# Editing an antibody Fv against a GrpB family protein

The target is a GrpB family protein from Ktedonobacterales: MITIVPYDTDWPEQFMLVARPLRAALGDLALRIDHIGSTSVPDLAAKDIIDVQITVADFACTPQLVTLLGTLGYTQAPGIVSDHVPPLYEGPATDWEKRYFRQPADLRPMHLHVRA

Starting Fv, each chain numbered sequentially: VH: EVQLQQSGPELVQPGASVKISCKTSGYNITYYMMHWVKQSHGKSLEWIGGIQPLRDTISYKQSFKDKATLTVDKSSSTAYMELNSLTSEDSAVYYCATLIYAYWGQGTLVTVSA VL: DILLTQSPAILSVSPGERVSFSCRASQSVGLLFHWFQQRINGSPRLLIEYATLLASGIPSRFSGSGSGTDFTLTINSVESEDIADYYCQQNREKPSTFGSGTKLEIK

Structure prediction before any mutation:
């Protein structure tokens, strides 16, 4: 369905268009909002998906996060609470915890990840 | 510089159909939903429907579900709206809009003459 | 459908005055709410997105406030080029809906 395409020089701007309302709604709850994944690497062909990472202090804020992101039309995907732990990783599994949110239908393809 | 260029005015008879085009440039047409909006003379704006080609999503206001048909030709970066079975109540200016209503076409006047 | 009630229908002000436009939604729309300007014979022009964010290229005399059901557009010092119709819009649920508009006139 989604194919690999050449790097699009508009991807940084597309990230900013998504990030502006996120910052406005979340305020200081979002310690960082970052463009991640393959579309954040200049000159790298990628699936045409903007991956956005929100960094929070800890996951105790999840109910507030759900409410605030809900004002922008995002919905939580509650079954997605971690990344896959690499086979050789020897640290605690909690290092891979995340929350995942689905974007509103009007937005371009993107993924919203929340990590601590 | 995102631009939406709509096809020109239409003068049609009752019962006919019309297909309005909205040619886009300056962004990838598949990224955002393309919305279509009706404005009758001297009245407010009324949402008709929207199409998001990458997600294969088409949505219509219920009152337009049997009136309007939305399509996108990705190869020409052009969105289309076809209005069928036209009556005088369909006389209006029709707009396309995208990037969450940040960019609008210039409007297409449709006049259905008796 | 979410009804948007704009008031007043007409605002008549002098140049340089502060003016505010009101829009009330019949149920909460969060921040999925926008303001548009439409000059005579023109297309709608996005002024404020997400209730409070100034759209690209819009003069700073425009501002938006509110969330949920009650929203306000403000022009801090009206200029003659601001003569237009102003519309509010919710995009929380489909069908997206618009207010009936407020016409701004300059005395």

All structures and binding outcomes here are computed predictions, and none comes from an assay.

## 1. Heavy-chain R55Y

Q: In CDR-H2, heavy-chain R55 rests against target Q103 and hydrogen-bonds to the backbone of target L107. What does R55Y do?

A: The mutant comes out level with the starting design, which remains the incumbent. Y55 only grazes target Q103 and P109, while heavy-chain Y31 gains contact with P109. The arginine's hydrogen bond appears dispensable.

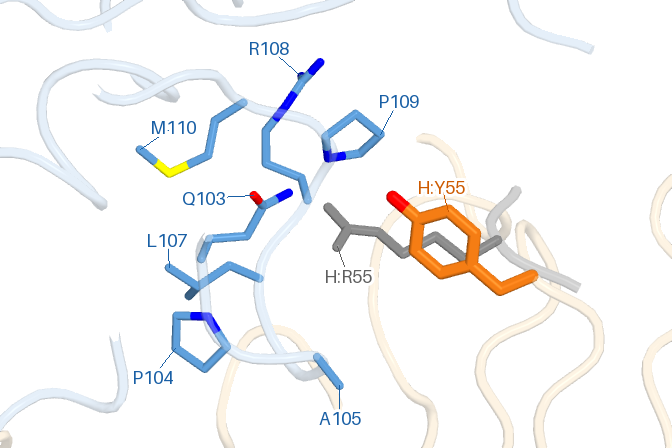
Heavy-chain R55Y near target Q103, L107 and P109, with the old side chain gray, the new one orange and target residues blue. Only one of the repeated predictions is pictured each time, with dashes for its possible hydrogen bonds; the text follows the consensus of the predictions, so the two can differ.

## 2. Light-chain L31T

Q: Light-chain L31, in CDR-L1, lies against helical target residues T71 and L72 and shares a backbone hydrogen bond with T71. How does L31T fare?

A: It is predicted to weaken binding greatly and is dropped. No reliable bound arrangement emerges. Threonine, shorter and more polar, may cover this patch poorly.

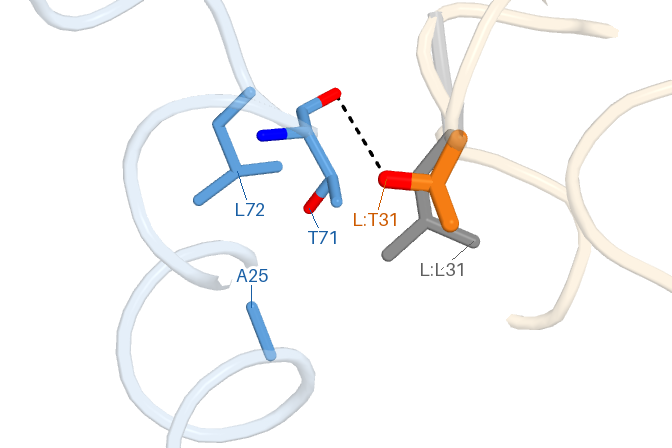
Light-chain L31T beside target A25, T71 and L72.

## 3. Light-chain L31N and L53W

Q: Light-chain L31 touches target T71 and L72, and light-chain L53, in CDR-L2, meets target R20, P21 and A24. What follows from L31N with L53W?

A: The mutant falls far behind the incumbent in the prediction, and its placement is uncertain. Asparagine's polarity or tryptophan's bulk could be responsible.

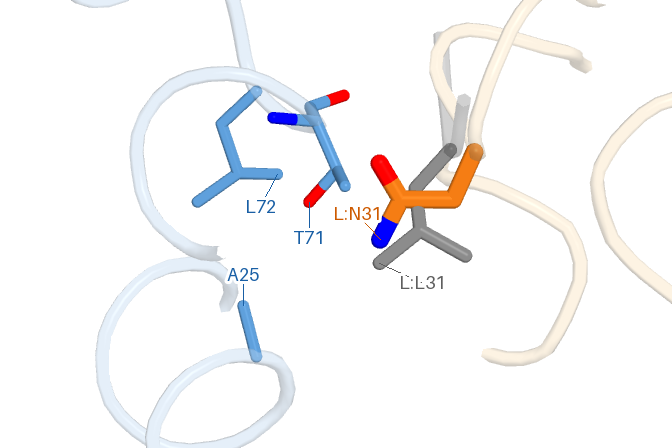
Light-chain L31N, overlaid on the earlier design's pose, with target A25, T71 and L72.

## 4. Heavy-chain R55K and light-chain L31S

Q: Heavy-chain R55 reaches target Q103 and L107, while light-chain L31 covers target T71 and L72. What about R55K with L31S?

A: A weaker binder is expected, so the incumbent stays. K55 makes no lasting contact. S31 keeps its backbone bond and contact with T71 but loses L72. Since R55 proved replaceable earlier, serine is the likelier cause, though it is not tested alone.

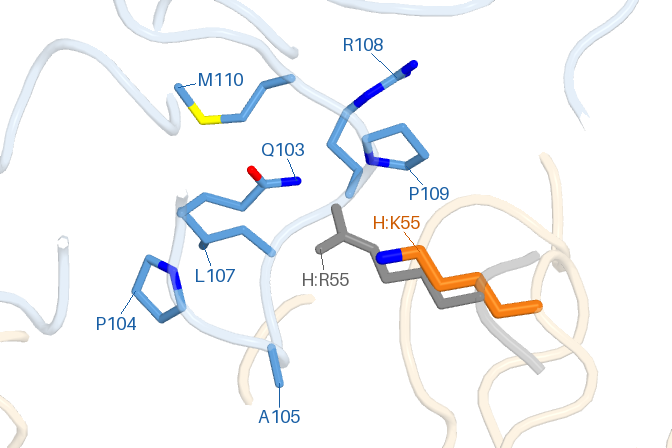
Heavy-chain R55K near target Q103, L107 and P109.

## 5. Light-chain G30S

Q: Light-chain G30, in CDR-L1, just brushes target T71. What happens with G30S?

A: Predicted binding weakens sharply, and glycine stays. S30 touches T71 and hydrogen-bonds to its backbone, but light-chain L31 loses target L72, and light-chain R92 loses its bond to the target G70 backbone. Even a small side chain seems to shift this loop, costing more than its new bond repays.

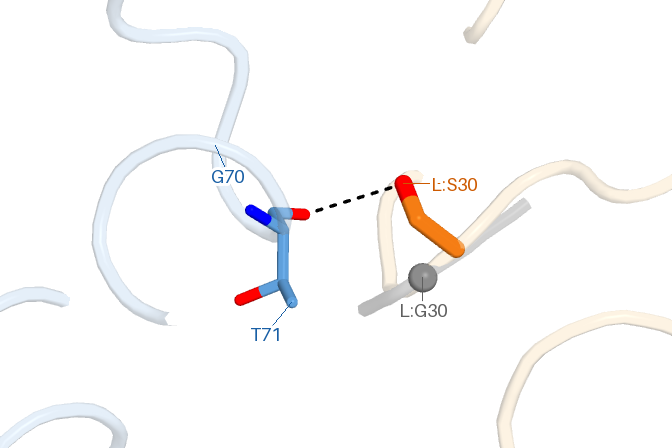
Light-chain G30S beside target G70 and T71.

## 6. Heavy-chain G26R and light-chain L53H

Q: Heavy-chain G26, in CDR-H1, skims target D10, and light-chain L53 spans target R20, P21 and A24. How do G26R and L53H fare together?

A: The pair comes out far behind in the prediction and is discarded. R26 finds no stable partner, H53 retains only A24, and light-chain L54 loses its backbone hydrogen bond to R20. Histidine may fit the helix poorly, although G26R could also contribute.

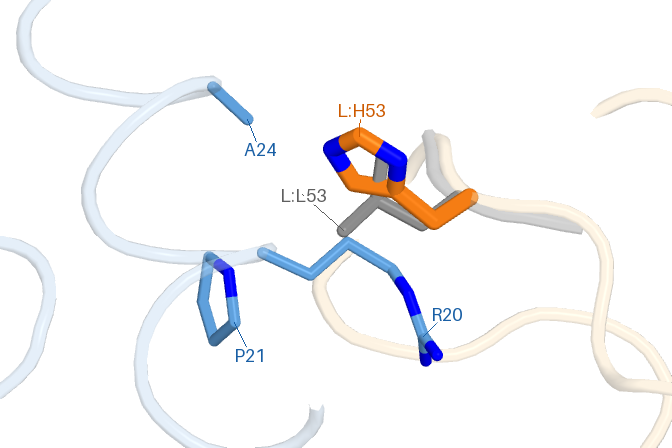
Light-chain L53H beside target R20, P21 and A24.

## 7. Light-chain G30D and Y50F

Q: Light-chain G30 sits at the edge of target T71, and light-chain Y50, in CDR-L2, leans on target P21 and L72. What does G30D with Y50F do?

A: This mutant is expected to be a much weaker binder than the incumbent, and it cannot be placed with confidence. Aspartate may disturb CDR-L1 as serine seems to, but the loss of tyrosine's hydroxyl cannot be ruled out as a cause.

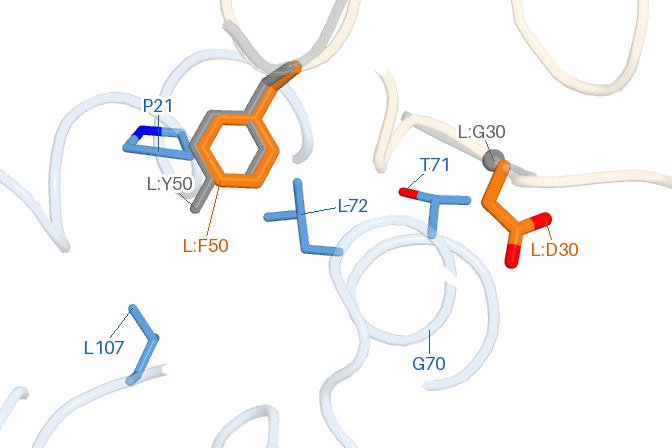
Light-chain Y50F and G30D with target P21, G70, T71, L72 and L107.

## 8. Heavy-chain Q52K and R55Y

Q: In CDR-H2, heavy-chain Q52 lightly touches target R108 and P109, while heavy-chain R55 contacts target Q103 and L107. What comes of Q52K with R55Y?

A: The mutant comes out ahead in the prediction and becomes the incumbent, carrying both edits forward. K52 hydrogen-bonds to the backbone of target A105 and L107. Y55 has no persistent contact, and heavy-chain Y31 again picks up target P109. Because R55Y alone made no difference, lysine probably supplies the gain, its flexible chain delivering an amino group to the loop's carbonyl oxygens.

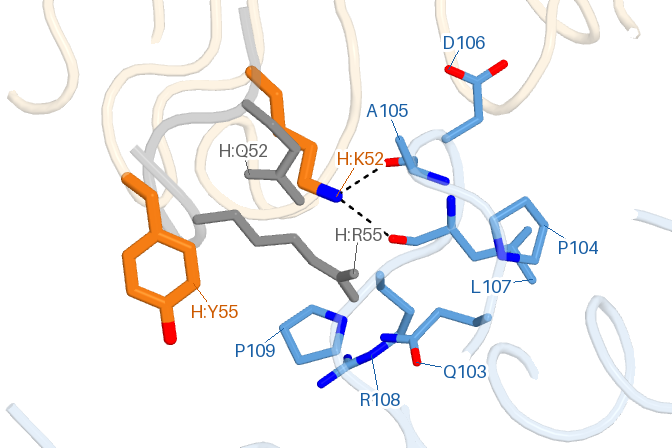
Heavy-chain Q52K and R55Y along the target stretch from Q103 to P109.

## 9. Light-chain Y50F and L53K

Q: Light-chain Y50 contacts target P21 and L72, and light-chain L53 contacts target R20, P21 and A24. How does Y50F with L53K compare?

A: It trails the new incumbent by a wide margin in the prediction, with no dependable docking. Lysine would put a positive charge near R20, which may be unfavorable. Y50F again has a companion edit, so its own effect is unknown.

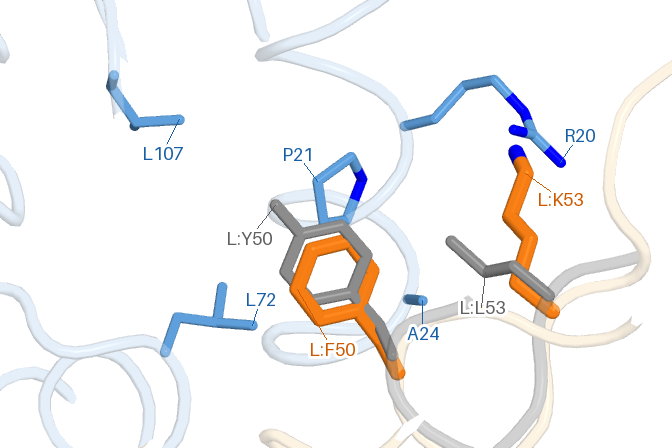
Light-chain Y50F and L53K, overlaid on the earlier design's pose, with target R20, P21, A24 and L72.

## 10. Light-chain E49L

Q: Light-chain E49, a framework residue, forms a salt bridge with target R20. What does E49L do?

A: The edit is predicted to weaken binding and is not kept. L49 hardly reaches R20. Leucine cannot pair with a positive charge, so the lost salt bridge is the likely reason.

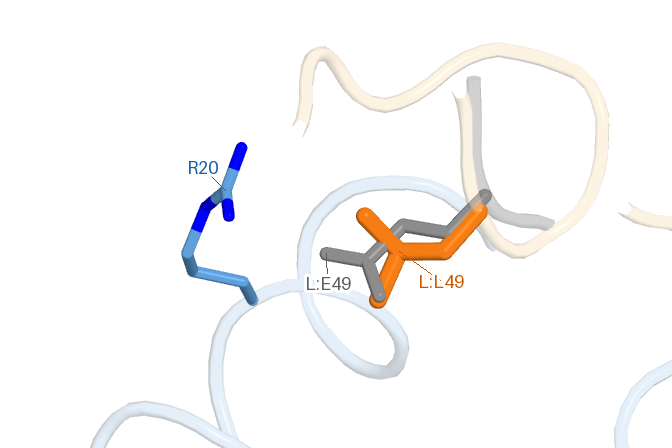
Light-chain E49L beside target R20.

## 11. Heavy-chain Y31L and light-chain L31T

Q: In the incumbent, heavy-chain Y31 of CDR-H1 lies against target D48 and P109. Light-chain L31 touches target A25, T71 and L72 and shares a backbone bond with T71. What about heavy-chain Y31L with light-chain L31T?

A: The mutant comes out behind in the prediction and is set aside. The new heavy-chain leucine keeps D48 and P109 and adds target R108. Light-chain T31 keeps the backbone bond and adds another to T71's backbone, but gives up A25 and L72. That lost nonpolar contact fits the earlier results at light-chain 31, though Y31L's share is unresolved.

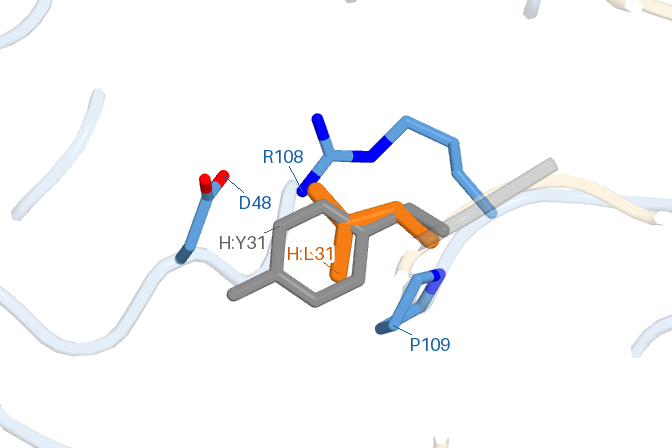
Heavy-chain Y31L with target D48, R108 and P109.

## 12. Heavy-chain Y101F

Q: Heavy-chain Y101, in CDR-H3, has no consistent contact with the target. What does Y101F change?

A: Predicted binding is about the same, and the incumbent stands. F101 also stays clear of the target, so the hydroxyl appears to contribute little.

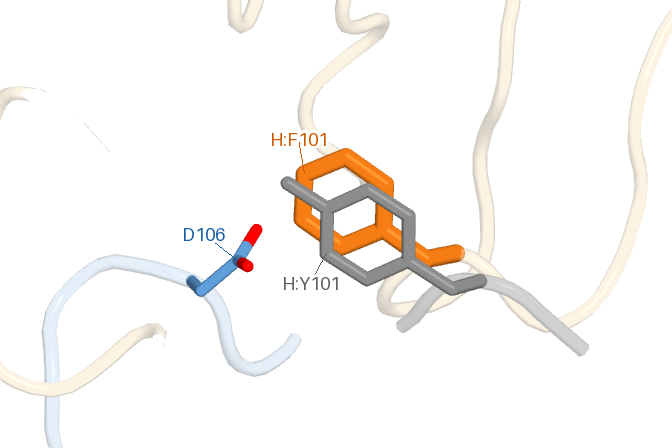
Heavy-chain Y101F with target D106.

## 13. Heavy-chain H35N

Q: Heavy-chain H35, in CDR-H1, makes glancing contact with target D106. How does H35N fare?

A: The mutant ties with the incumbent in the prediction and is not adopted. N35 lacks even that light contact, which was probably worth little.

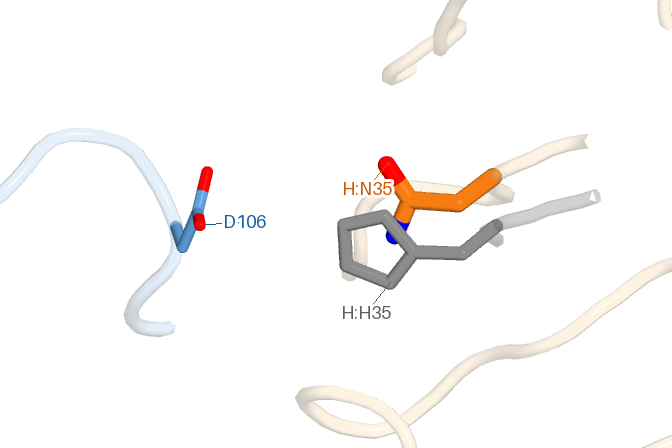
Heavy-chain H35N with target D106.

## 14. Light-chain L32Y

Q: Light-chain L32, in CDR-L1, nestles against target L72. What follows from L32Y?

A: A far weaker binder is expected, so leucine stays. The modelled complex is too uncertain to show new contacts. A rigid aromatic ring may not fit where the leucines meet.

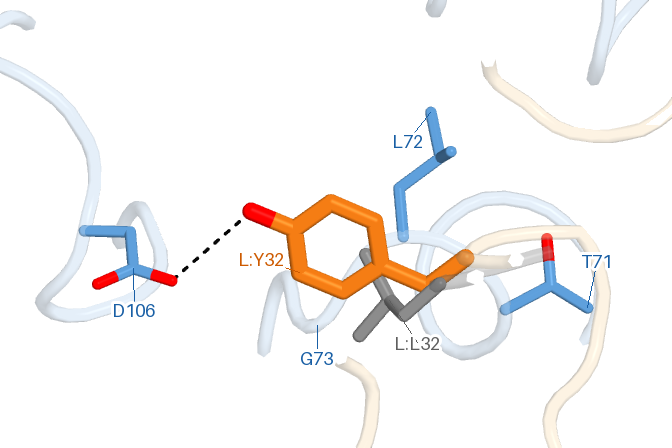
Light-chain L32Y with target T71, L72, G73 and D106.

## 15. Light-chain L53Y

Q: Light-chain L53 rests on the target helix at R20, P21 and A24. What does L53Y do on its own?

A: It is predicted to weaken binding severely and is dropped, with no trustworthy placement found. This single edit shows that the position itself is sensitive. Leucine's compact, nonpolar shape plausibly suits the helix better than a ring or a charge.

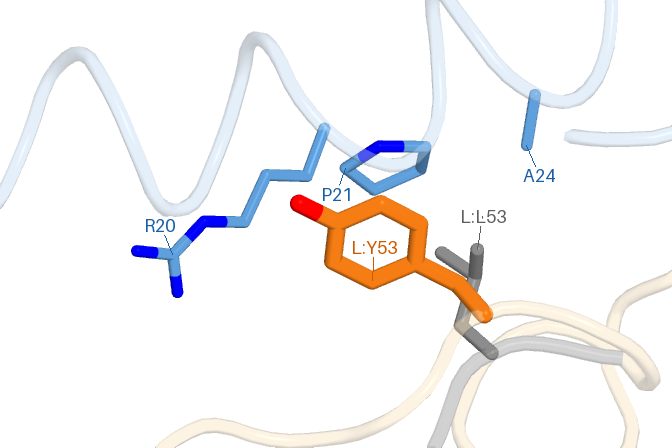
Light-chain L53Y beside target R20, P21 and A24.

## 16. Heavy-chain K52W

Q: Heavy-chain K52 hydrogen-bonds to the backbone of target A105 and L107. What happens with K52W?

A: The prediction puts the mutant far behind and leaves its position on the target unresolved. Lysine is retained. Tryptophan cannot reproduce the amino group's bonding and may crowd the loop.

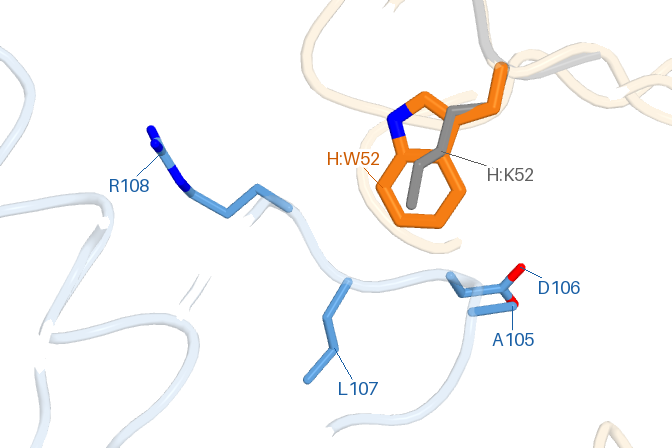
Heavy-chain K52W, overlaid on the earlier design's pose, with target A105 to R108.

## 17. Heavy-chain A102R

Q: Heavy-chain A102, in CDR-H3, makes no regular contact with the target. What does A102R do?

A: It is predicted to strengthen binding, and the mutant becomes the incumbent. R102 lies against L17 on a target helix. No salt bridge appears, so the benefit may come from arginine's long side chain covering nonpolar surface that alanine cannot reach.

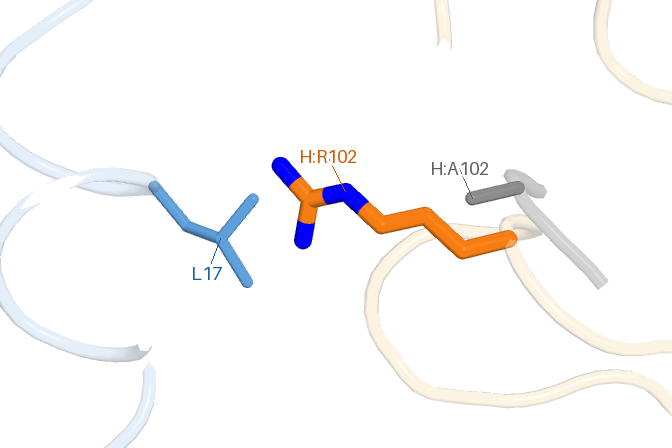
Heavy-chain A102R beside target L17.

## 18. Light-chain L32K and L53M

Q: Light-chain L32 touches target L72, and light-chain L53 touches target R20, P21 and A24. What comes of L32K with L53M?

A: The mutant is expected to be a much weaker binder and is discarded. It yields no convincing complex. Lysine would bring charge to a nonpolar contact, and methionine may lack leucine's fit, but their effects cannot be separated.

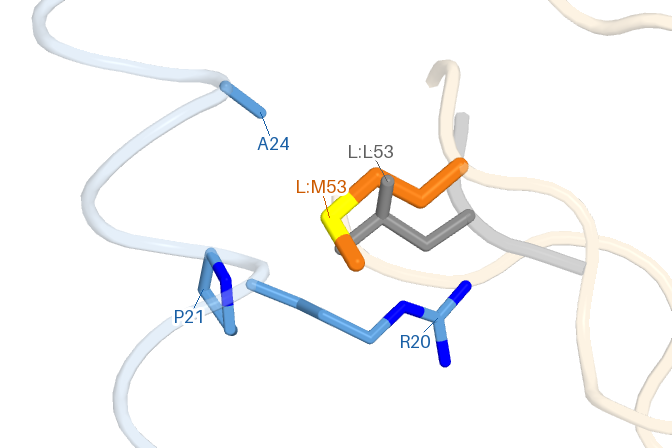
Light-chain L53M beside target R20, P21 and A24.

## The resulting design

The best design carries heavy-chain Q52K, R55Y and A102R with an unchanged light chain. It comes out far ahead of the start in the prediction, and its interface is modelled with moderate confidence.

Final sequence: VH: EVQLQQSGPELVQPGASVKISCKTSGYNITYYMMHWVKQSHGKSLEWIGGIKPLYDTISYKQSFKDKATLTVDKSSSTAYMELNSLTSEDSAVYYCATLIYRYWGQGTLVTVSA VL: DILLTQSPAILSVSPGERVSFSCRASQSVGLLFHWFQQRINGSPRLLIEYATLLASGIPSRFSGSGSGTDFTLTINSVESEDIADYYCQQNREKPSTFGSGTKLEIK

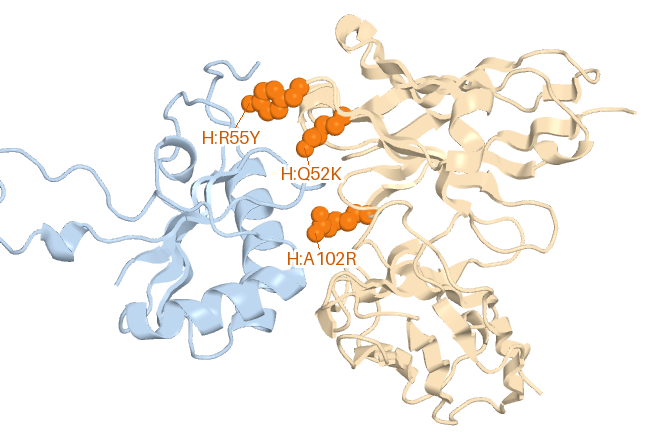
The final complex, with the target pale blue, the binder pale orange and side chains that differ from the start as orange spheres.

## What this target wants from a binder

On the target's helices, the predictions favor compact nonpolar side chains: light-chain L31 and L32 against target L72, and light-chain L53 against target R20, P21 and A24. Light-chain Y50 lies against target P21 and L72, though it is never edited alone. Target R20 favors an acidic partner at light-chain 49, and target L17 rewards a long side chain, here arginine, at heavy-chain 102.

At the target loop from A105 to P109, the predictions favor lysine at heavy-chain 52, bonding to the backbone. Heavy-chain Y31, Y32, L54 and I100 add packing there, and light-chain N91 hydrogen-bonds to target D106, though their individual worth is untested. Heavy-chain 35, 55 and 101 each tolerate the substitution tried alone.

The predictions argue against replacing glycine at light-chain 30, putting small polar residues at light-chain 31, removing the charge at light-chain 49, or placing large rings at light-chain 32, light-chain 53 or heavy-chain 52. An extra hydrogen bond to target T71 does not appear to make up for losing contact with L72.